The target is a bacterial protein containing a DUF3850 domain, and the sequence used here may cover just one domain of it. The site centres on a loop and the strand residues next to it, with a helix nearby. The binder is a 120-residue nanobody.

Target sequence: MSKTHHLKTDHDMFRAVIAGKKTCEIRFDDRGFKVGDTLILKETLYTGEEMKGSESMPLIYTGYEHMTKIKHILRGPVYGLMEGWVILSI

Starting nanobody: QVQLVESGGGLVQAGGSLRLSCAASGSIGRMVLAGWYRQAPGKQREVVATSQPFEPPNYADSVKGRFTISRDNDKNTVDLQMNNLKPEDTADYYCRAIFLDKSRLAADYWGQGTQVTVSS

Predicted structure:
């Protein structure tokens, strides 16, 4: 059976995926992504960068989520993508 | 735009229970973070319990196992059930909620507070 992965997603990137404009995810592969796996993209209130910089911007989910599947995986190092990083086509 | 109104505070003997309720005026957005905070005289305001999507409730260590937060997103309410109350739970209790408006802009709201006094 395929695995399901839950990914925090910055609100701008989340909206781009919902609109059909962003069709990939760039992630460090710390969990063993495979083609056919399901991704649950979970929109966050603050971006990852905002959360790094401020105690007043903690992790808060908006409650919006989006299910999609991994169609293809490009694994680094290649084309400037660093080792350990992947581009997941969705 | 949103007004939070607390109720349910009062005087109770140690070991007793109270249920605090918080209701938001209007349904003009999505309630994301909601919680209860408290402030005892001469002390800093502290978090008691919070609730957000996708995560289990978070509780202060001092209240774990005794307090339970619950929320109703359809009614825009957030409640705090307080059991086995102790004198050190005596404080003003404040409801807090962050709402996303229809433009997805967040706004942070606080209630006026409700007093809880636990007598020994």
């Amino acid at each position: 059976m395929s695995k399901t992965h839950h990914l925090k997603t910055d609100h701008d990137m989340f909206r781009a995926v919902i609109a059909g404009k962003k069709t990939c995810e760039i992630r460090f592969d710390d969990r063993g992504f495979k083609v056919g796996d399901t991704l649950i993209l979970k929109e966050t209130l603050y971006t990852g960068e905002e959360m790094k910089g401020s105690e007043s911007m903690p992790l808060i989910y908006t409650g919006y989520e989006h299910m999609t599947k991994i169609k293809h995986i490009l694994r680094g190092p290649v084309y400037g993508l660093m080792e350990g990083w992947v581009i997941l086509s969705i | 735009q949103v007004q939070l109104v607390e109720s349910g505070g009062g005087l109770v003997q140690a070991g007793g229970s109270l249920r605090l309720s918080c209701a938001a005026s209007g349904s003009i957005g999505r309630m994301v973070l909601a919680g209860w905070y408290r402030q005892a005289p001469g002390k800093q305001r502290e978090v008691v319990a919070t609730s957000q999507p996708f995560e289990p409730p978070n509780y202060a260590d001092s209240v774990k196992g005794r307090f339970t937060i619950s929320r109703d997103n359809d009614k825009n309410t957030v409640d705090l059930q307080m059991n086995n109350l102790k004198p050190e739970d005596t404080a003003d209790y404040y409801c807090r909620a962050i709402f996303l408006d229809k433009s997805r802009l967040a706004a942070d709201y606080w209630g006026q507070g409700t007093q809880v006094t636990v007598s020994s």

Numbering runs sequentially along each chain and follows no antibody scheme. All structures and outcomes here come from computer prediction, and none has been measured at the bench. At the start, the binder's CDR1 and CDR2 lie against the target's Leu59 to Glu65 stretch, while CDR3 reaches toward Glu43 and Leu45. Each variant is built on, and compared with, the best design so far, called the template.

Predicted binding verdict, R104L + A106L in the binder: much worse. In the template's CDR3, Arg104 forms a salt bridge with the target's Glu43 and rests against Tyr64, though it also lies near the like-charged Arg15. Binder Ala106 only grazes target Leu45. With leucine at both positions, the model finds no reliable placement for the nanobody, and the effects of lost charge and added bulk cannot be separated.

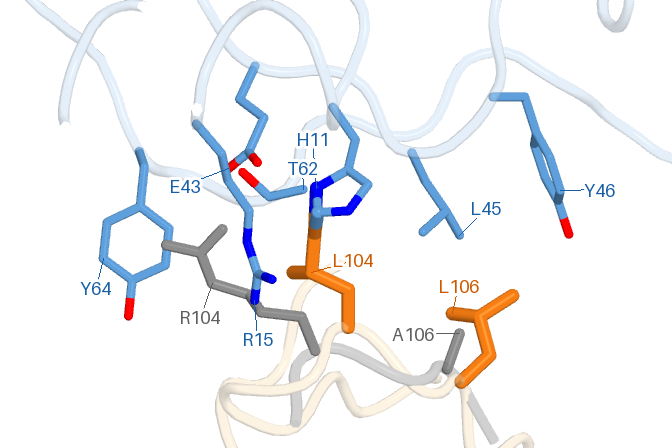
R104L + A106L near target Arg15, Glu43, Leu45 and Tyr64, with old side chains in gray, new ones in orange and target residues in blue. The close-ups each come from a single predicted structure, whose polar contacts are dashed; the text follows the consensus of the predictions, so the two can differ.

In this binder, L33R + R104K is predicted to reduce binding sharply. Leu33 in CDR1 makes a hydrophobic contact with the target's Ile60, a surface that probably suits a charged arginine poorly. Lysine keeps the positive charge at binder position 104 but lacks arginine's broad guanidinium group. The docking becomes uncertain, and either substitution could be responsible.

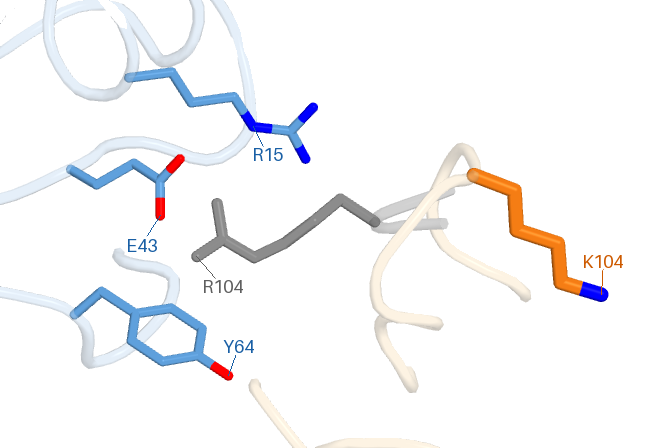
R104K, laid onto the template's pose, with target Arg15, Glu43 and Tyr64.

If E55A + R104G is engineered into this binder, the target is expected to find it a looser partner. Glu55 in CDR2 lies against the target's Tyr61, and alanine offers that ring less surface. Glycine removes the side chain that pairs with target Glu43. No dependable complex emerges to show which truncation matters.

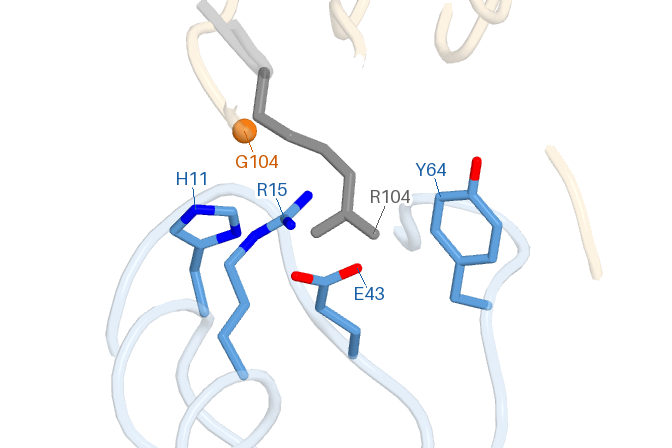
R104G with target His11, Arg15, Glu43 and Tyr64.

The R30Q + E55W variant is modelled as engaging the target far less strongly than the template does. Arg30 in CDR1 leans on the target's Gly63 and Tyr64, and glutamine is shorter and neutral. Tryptophan at binder position 55 may be too bulky beside target Tyr61, but this is conjecture, since the model cannot settle on a binding mode.

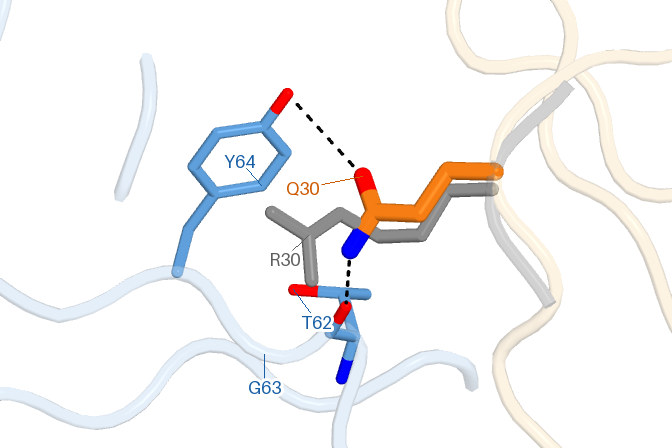
R30Q with target Thr62, Gly63 and Tyr64.

From what the model says, F54Y + A106I likely diminishes binding a great deal. Phe54 in CDR2 nestles among the target's Lys42, Tyr61, Gly63 and Glu65. The variant adds a hydroxyl to that ring and places a branched side chain at binder position 106, close to target Leu45. The resulting complex is too uncertain to read.

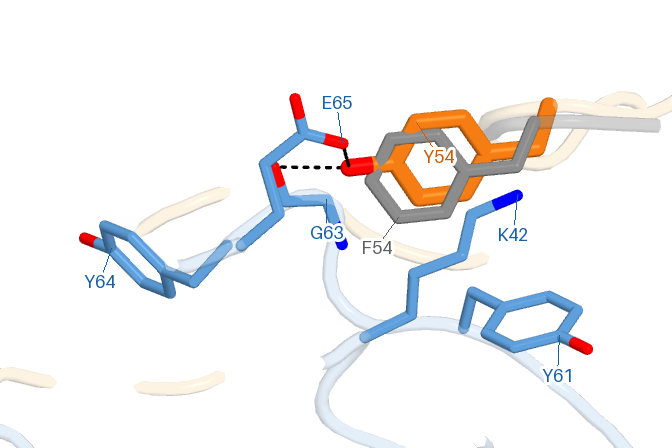
F54Y with target Lys42, Tyr61, Gly63, Tyr64 and Glu65.

Predicted binding verdict, F54Y alone in the binder: worse. The hydroxyl by itself is enough to leave the docking in doubt, which suggests that the space between the target's Lys42, Tyr61 and Glu65 favors an unsubstituted ring. The drop is smaller than in the preceding variant, so A106I probably carries a cost of its own there.

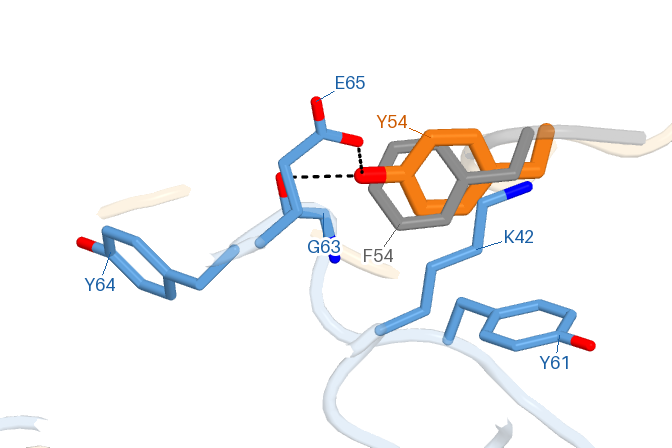
F54Y on its own, shown against target Lys42, Tyr61, Gly63 and Glu65.

In this binder, R30N + R104Y reduces predicted binding. Both arginines contact the target's Tyr64 in the template, from CDR1 and CDR3 respectively. Asparagine has much less reach, and tyrosine cannot form a salt bridge with target Glu43. With no trustworthy placement of the variant, neither substitution can be singled out.

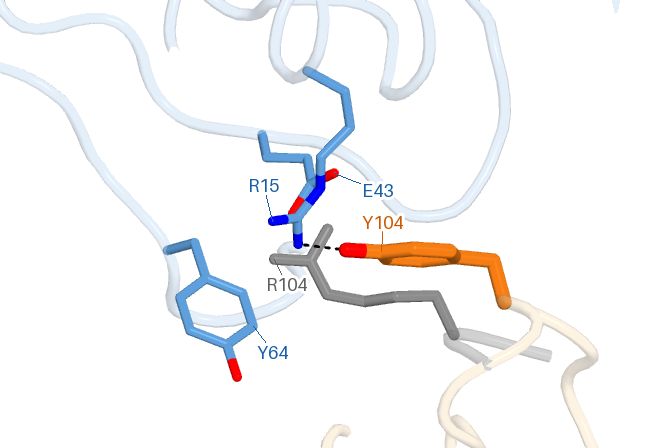
R104Y with target Arg15, Glu43 and Tyr64.

If P53F is engineered into this binder, the target should find it a tighter partner, according to the model. Pro53 in CDR2 sits on the target's Tyr61, Thr62 and Gly63, and phenylalanine covers the same residues. Glycine leaves the backbone exposed, so a broad, flat ring plausibly fits this spot better. Elsewhere, binder Arg30 gains a hydrogen bond to target Tyr64. P53F is carried forward into the template.

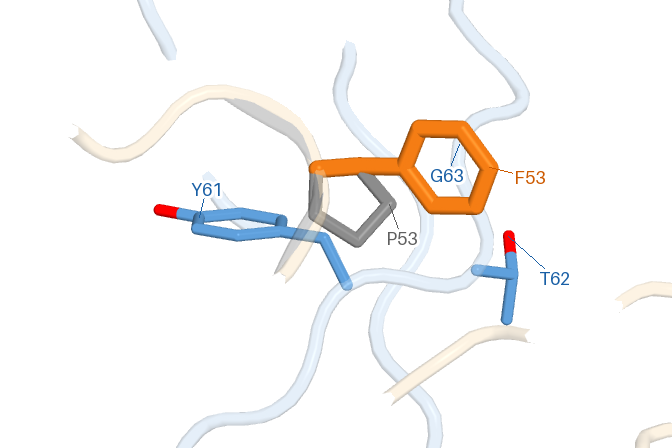
P53F with target Tyr61, Thr62 and Gly63.

The F54L variant is computed to engage the target far less strongly than the new template does. Leucine is still hydrophobic, but it lacks the flat face that Phe54 presents to the target's Lys42, Tyr61, Gly63 and Glu65. The nanobody no longer docks convincingly, suggesting that shape matters here as well as hydrophobicity.

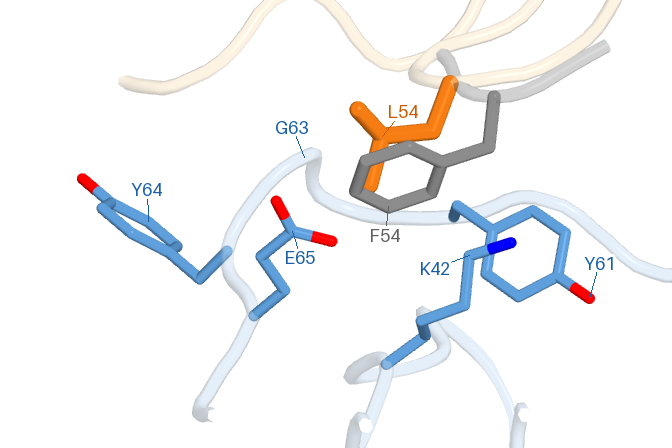
F54L, laid onto the template's pose, with target Lys42, Tyr61, Gly63 and Glu65.

From what the model says, F53L + I98L likely weakens binding severely. Where binder Phe53 lies firmly on the target's Tyr61 to Gly63, leucine only skims them, and the hydrogen bond from binder Arg30 to target Tyr64 disappears. In CDR3, Ile98 brushes target Leu45 and Ile60, whereas Leu98 settles against Ile60. The contacts point toward the lost ring as the cause, though the pair does not isolate it.

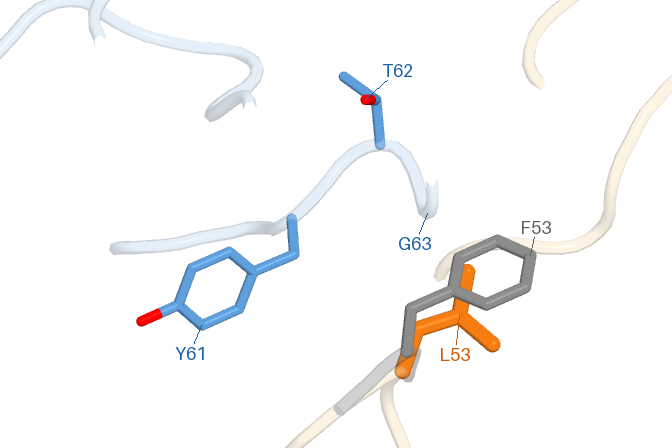
F53L with target Tyr61, Thr62 and Gly63.

Predicted binding verdict, S103R + R104G in the binder: steady. Neither serine nor arginine at position 103 in CDR3 makes a lasting contact with the target. In this template, Arg104 packs against and hydrogen-bonds to the target's His11 while still pairing with Glu43, and glycine gives all of that up. The contacts do not explain why so little changes, but the salt bridge appears dispensable in this setting. The template stays as it is.

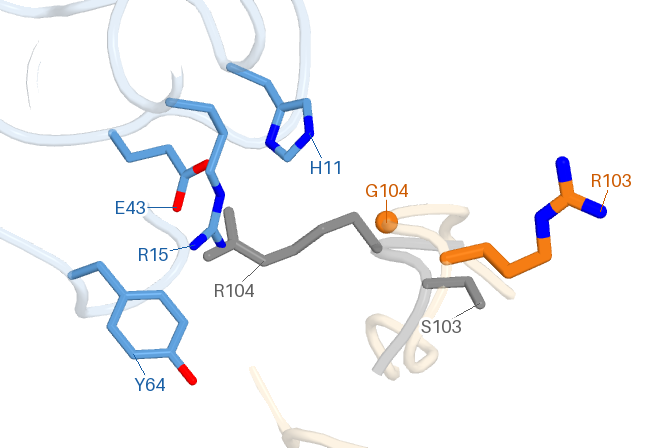
S103R + R104G with target His11, Arg15, Glu43 and Tyr64.

In this binder, R30Y + E55L is predicted to boost binding. Binder position 30 trades arginine's contact and hydrogen bond with the target's Tyr64 for a tyrosine that lies on Thr62 and hydrogen-bonds to its backbone. Binder Leu55 rests on target Tyr61 as glutamate did, presumably with a better nonpolar match to the ring. Either or both could account for the gain, and both enter the template.

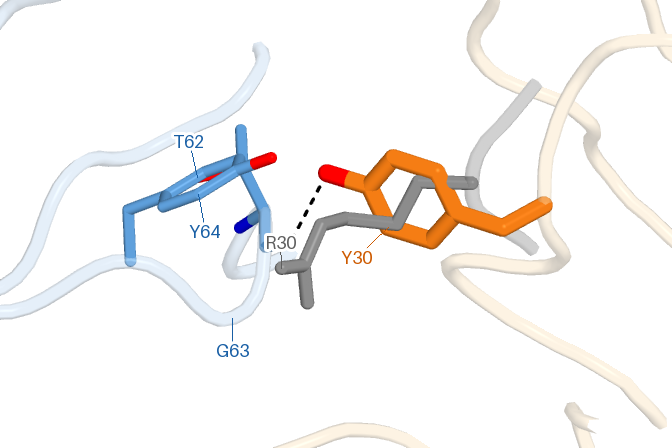
R30Y with target Thr62, Gly63 and Tyr64.

If F54E is engineered into this binder, the target is expected to find it a much looser partner. Glutamate could in principle pair with the target's Lys42, but it also brings negative charge near Glu65 and removes the ring that lies against Tyr61 and Gly63. The model yields no credible complex, consistent with this position needing an aromatic face.

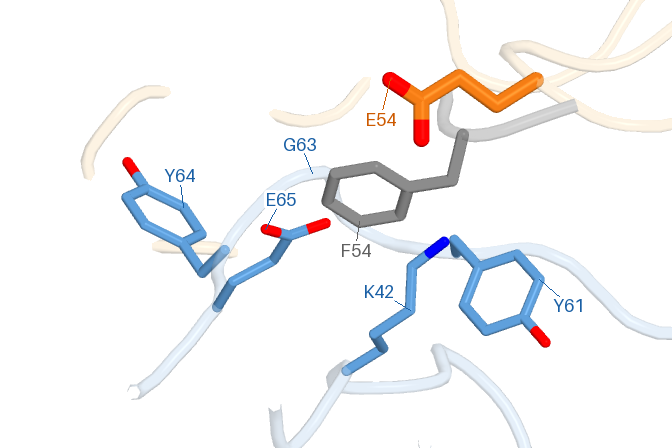
F54E with target Lys42, Tyr61, Gly63 and Glu65.

The R104H variant is modelled as engaging the target more strongly than the template does. Like arginine, histidine packs against and hydrogen-bonds to the target's His11. It loses the salt bridge to Glu43, but now touches Leu45 and hydrogen-bonds to that residue's backbone. A compact ring with two polar nitrogens seems well suited to bridging His11 and Leu45. R104H joins the template.

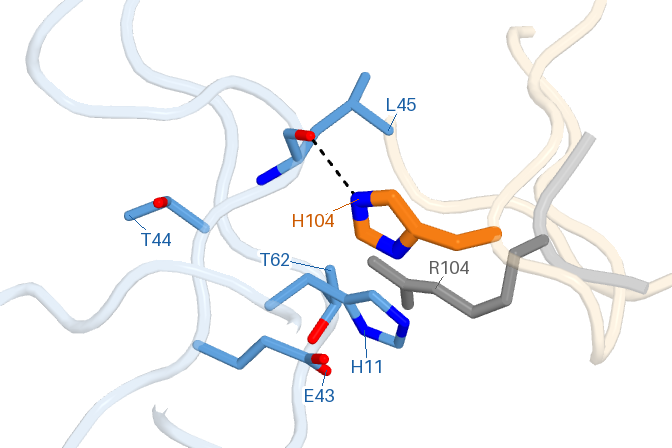
R104H with target His11, Glu43, Thr44, Leu45 and Thr62.

From what the model says, F54L on this template likely diminishes binding greatly. Binder Phe54 now contacts the target's Tyr64 as well as Lys42, Tyr61, Gly63 and Glu65. With leucine, the placement again becomes unreliable, so the gains at binder positions 30, 55 and 104 do not make up for the missing ring.

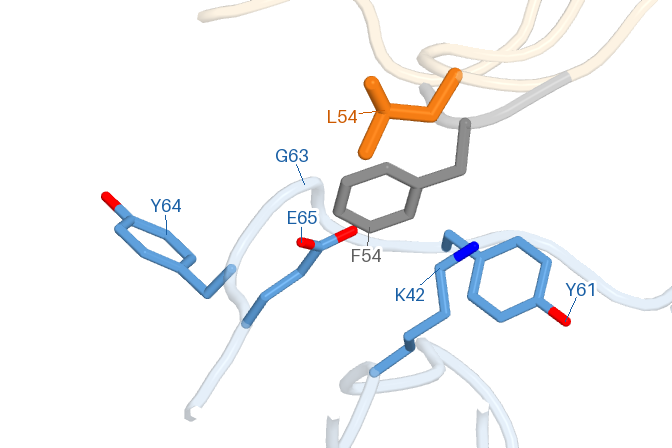
F54L with target Lys42, Tyr61, Gly63, Tyr64 and Glu65.

Predicted binding verdict, L33R + L100E in the binder: much worse. Leu33 covers the target's Ile60, and Leu100 in CDR3 lies against Leu45 and Thr62. Both substitutions put charge onto a largely nonpolar surface, where shedding water is probably costly, and no convincing docking remains. Both variants containing L33R fare badly, although each carries a second substitution.

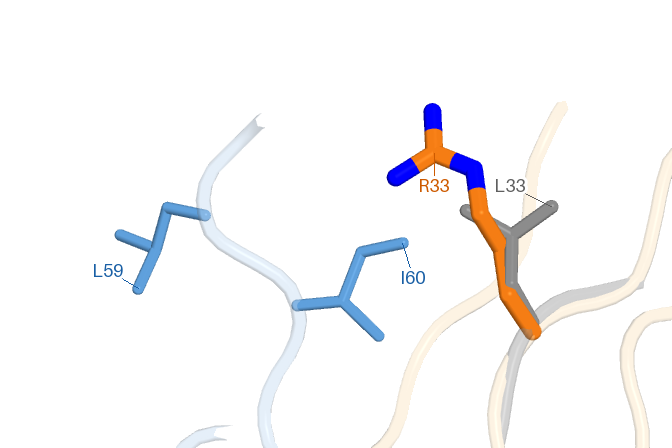
L33R, laid onto the template's pose, with target Leu59 and Ile60.

In this binder, A106P does not appreciably alter predicted binding. Ala106 now sits against the target's Leu45, and proline keeps that contact. A compact nonpolar residue seems sufficient here, and proline's backbone constraint brings no evident benefit. The template keeps alanine.

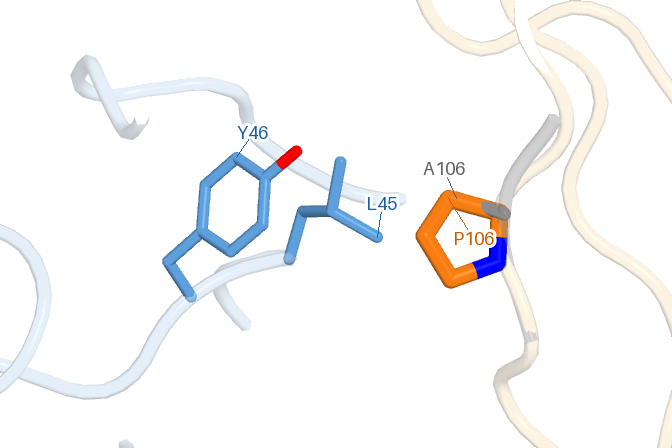
A106P with target Leu45 and Tyr46.

If F53Y is engineered into this binder, the target is expected to find it an essentially unchanged partner. Tyrosine still covers the target's Thr62 and Gly63, though it no longer packs against Tyr61. An aromatic ring over the loop appears to be what counts, with the hydroxyl tolerated but making no new bond. Phe53 stays in the template.

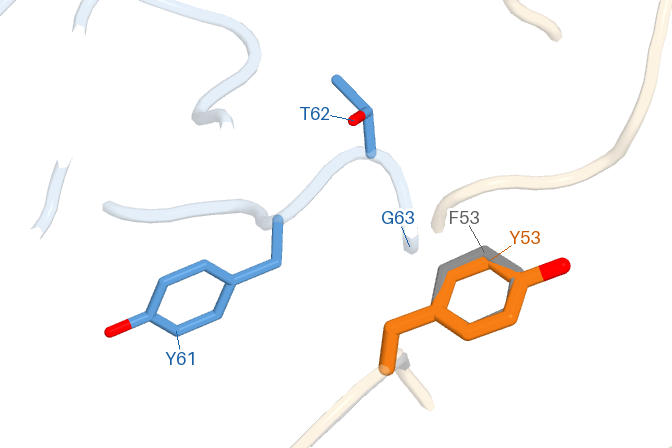
F53Y with target Tyr61, Thr62 and Gly63.

The F54Y variant of this template is computed to engage the target less strongly than the template does. Tyrosine keeps the contacts with the target's Lys42, Tyr61 and Gly63 and forms hydrogen bonds to Glu65 and the Gly63 backbone, but it loses phenylalanine's packing against Tyr64 and Glu65. The new bonds may not repay the cost of desolvating the hydroxyl and disturbing the fit. Phe54 is retained.

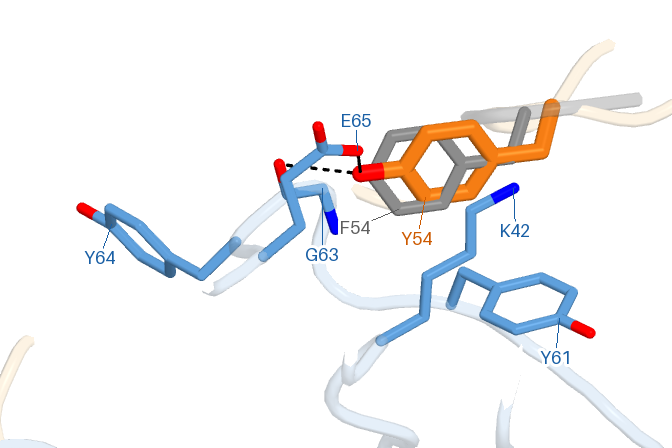
F54Y with target Lys42, Gly63 and Glu65, alongside Tyr61 and Tyr64.

The best design overall carries R30Y + P53F + E55L + R104H. It is predicted to bind far better than the starting nanobody, and its interface is modelled with confidence.

Final nanobody: QVQLVESGGGLVQAGGSLRLSCAASGSIGYMVLAGWYRQAPGKQREVVATSQFFLPPNYADSVKGRFTISRDNDKNTVDLQMNNLKPEDTADYYCRAIFLDKSHLAADYWGQGTQVTVSS

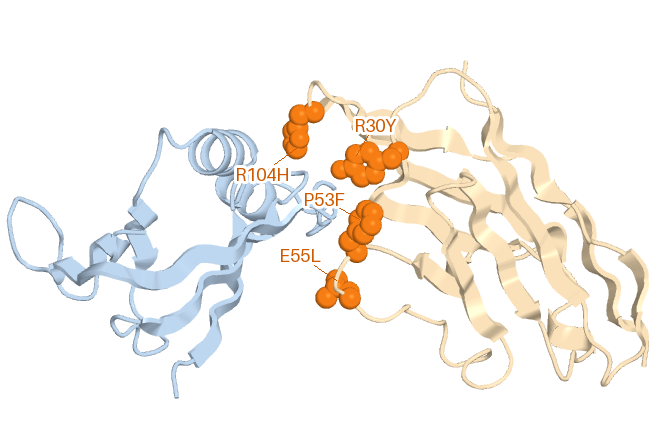
The whole final complex, with the target in pale blue, the binder in pale orange and the side chains that differ from the start as orange spheres.

The predictions favor a binder that covers the target's Ile60 to Glu65 stretch with aromatic and nonpolar side chains. Binder position 54 appears the most demanding: it wants phenylalanine among target Lys42, Tyr61, Gly63, Tyr64 and Glu65, and tyrosine, leucine and glutamate all do worse. Position 53 favors an aromatic ring, phenylalanine or tyrosine, over target Thr62 and Gly63. Tyr30 and Leu55 are favored as a pair, the first on target Thr62 and Tyr64 and the second on Tyr61.

Around this core, the modelled interface uses binder Val32, Leu33 and Leu100 to cover target Ile60, Thr62 and Leu45, with alanine or proline at position 106 beside Leu45. Hydrogen bonds to the target's backbone supply polar anchoring, from binder Tyr30 to Thr62, Gln52 to Tyr61 and His104 to Leu45. Histidine at 104, which also engages target His11, is preferred to an arginine paired with Glu43.

The clearest thing to avoid is replacing Phe54. The predictions also argue against charge at binder positions 33 and 100, leucine at 53 and larger branched residues at 106, though that evidence comes only from paired substitutions.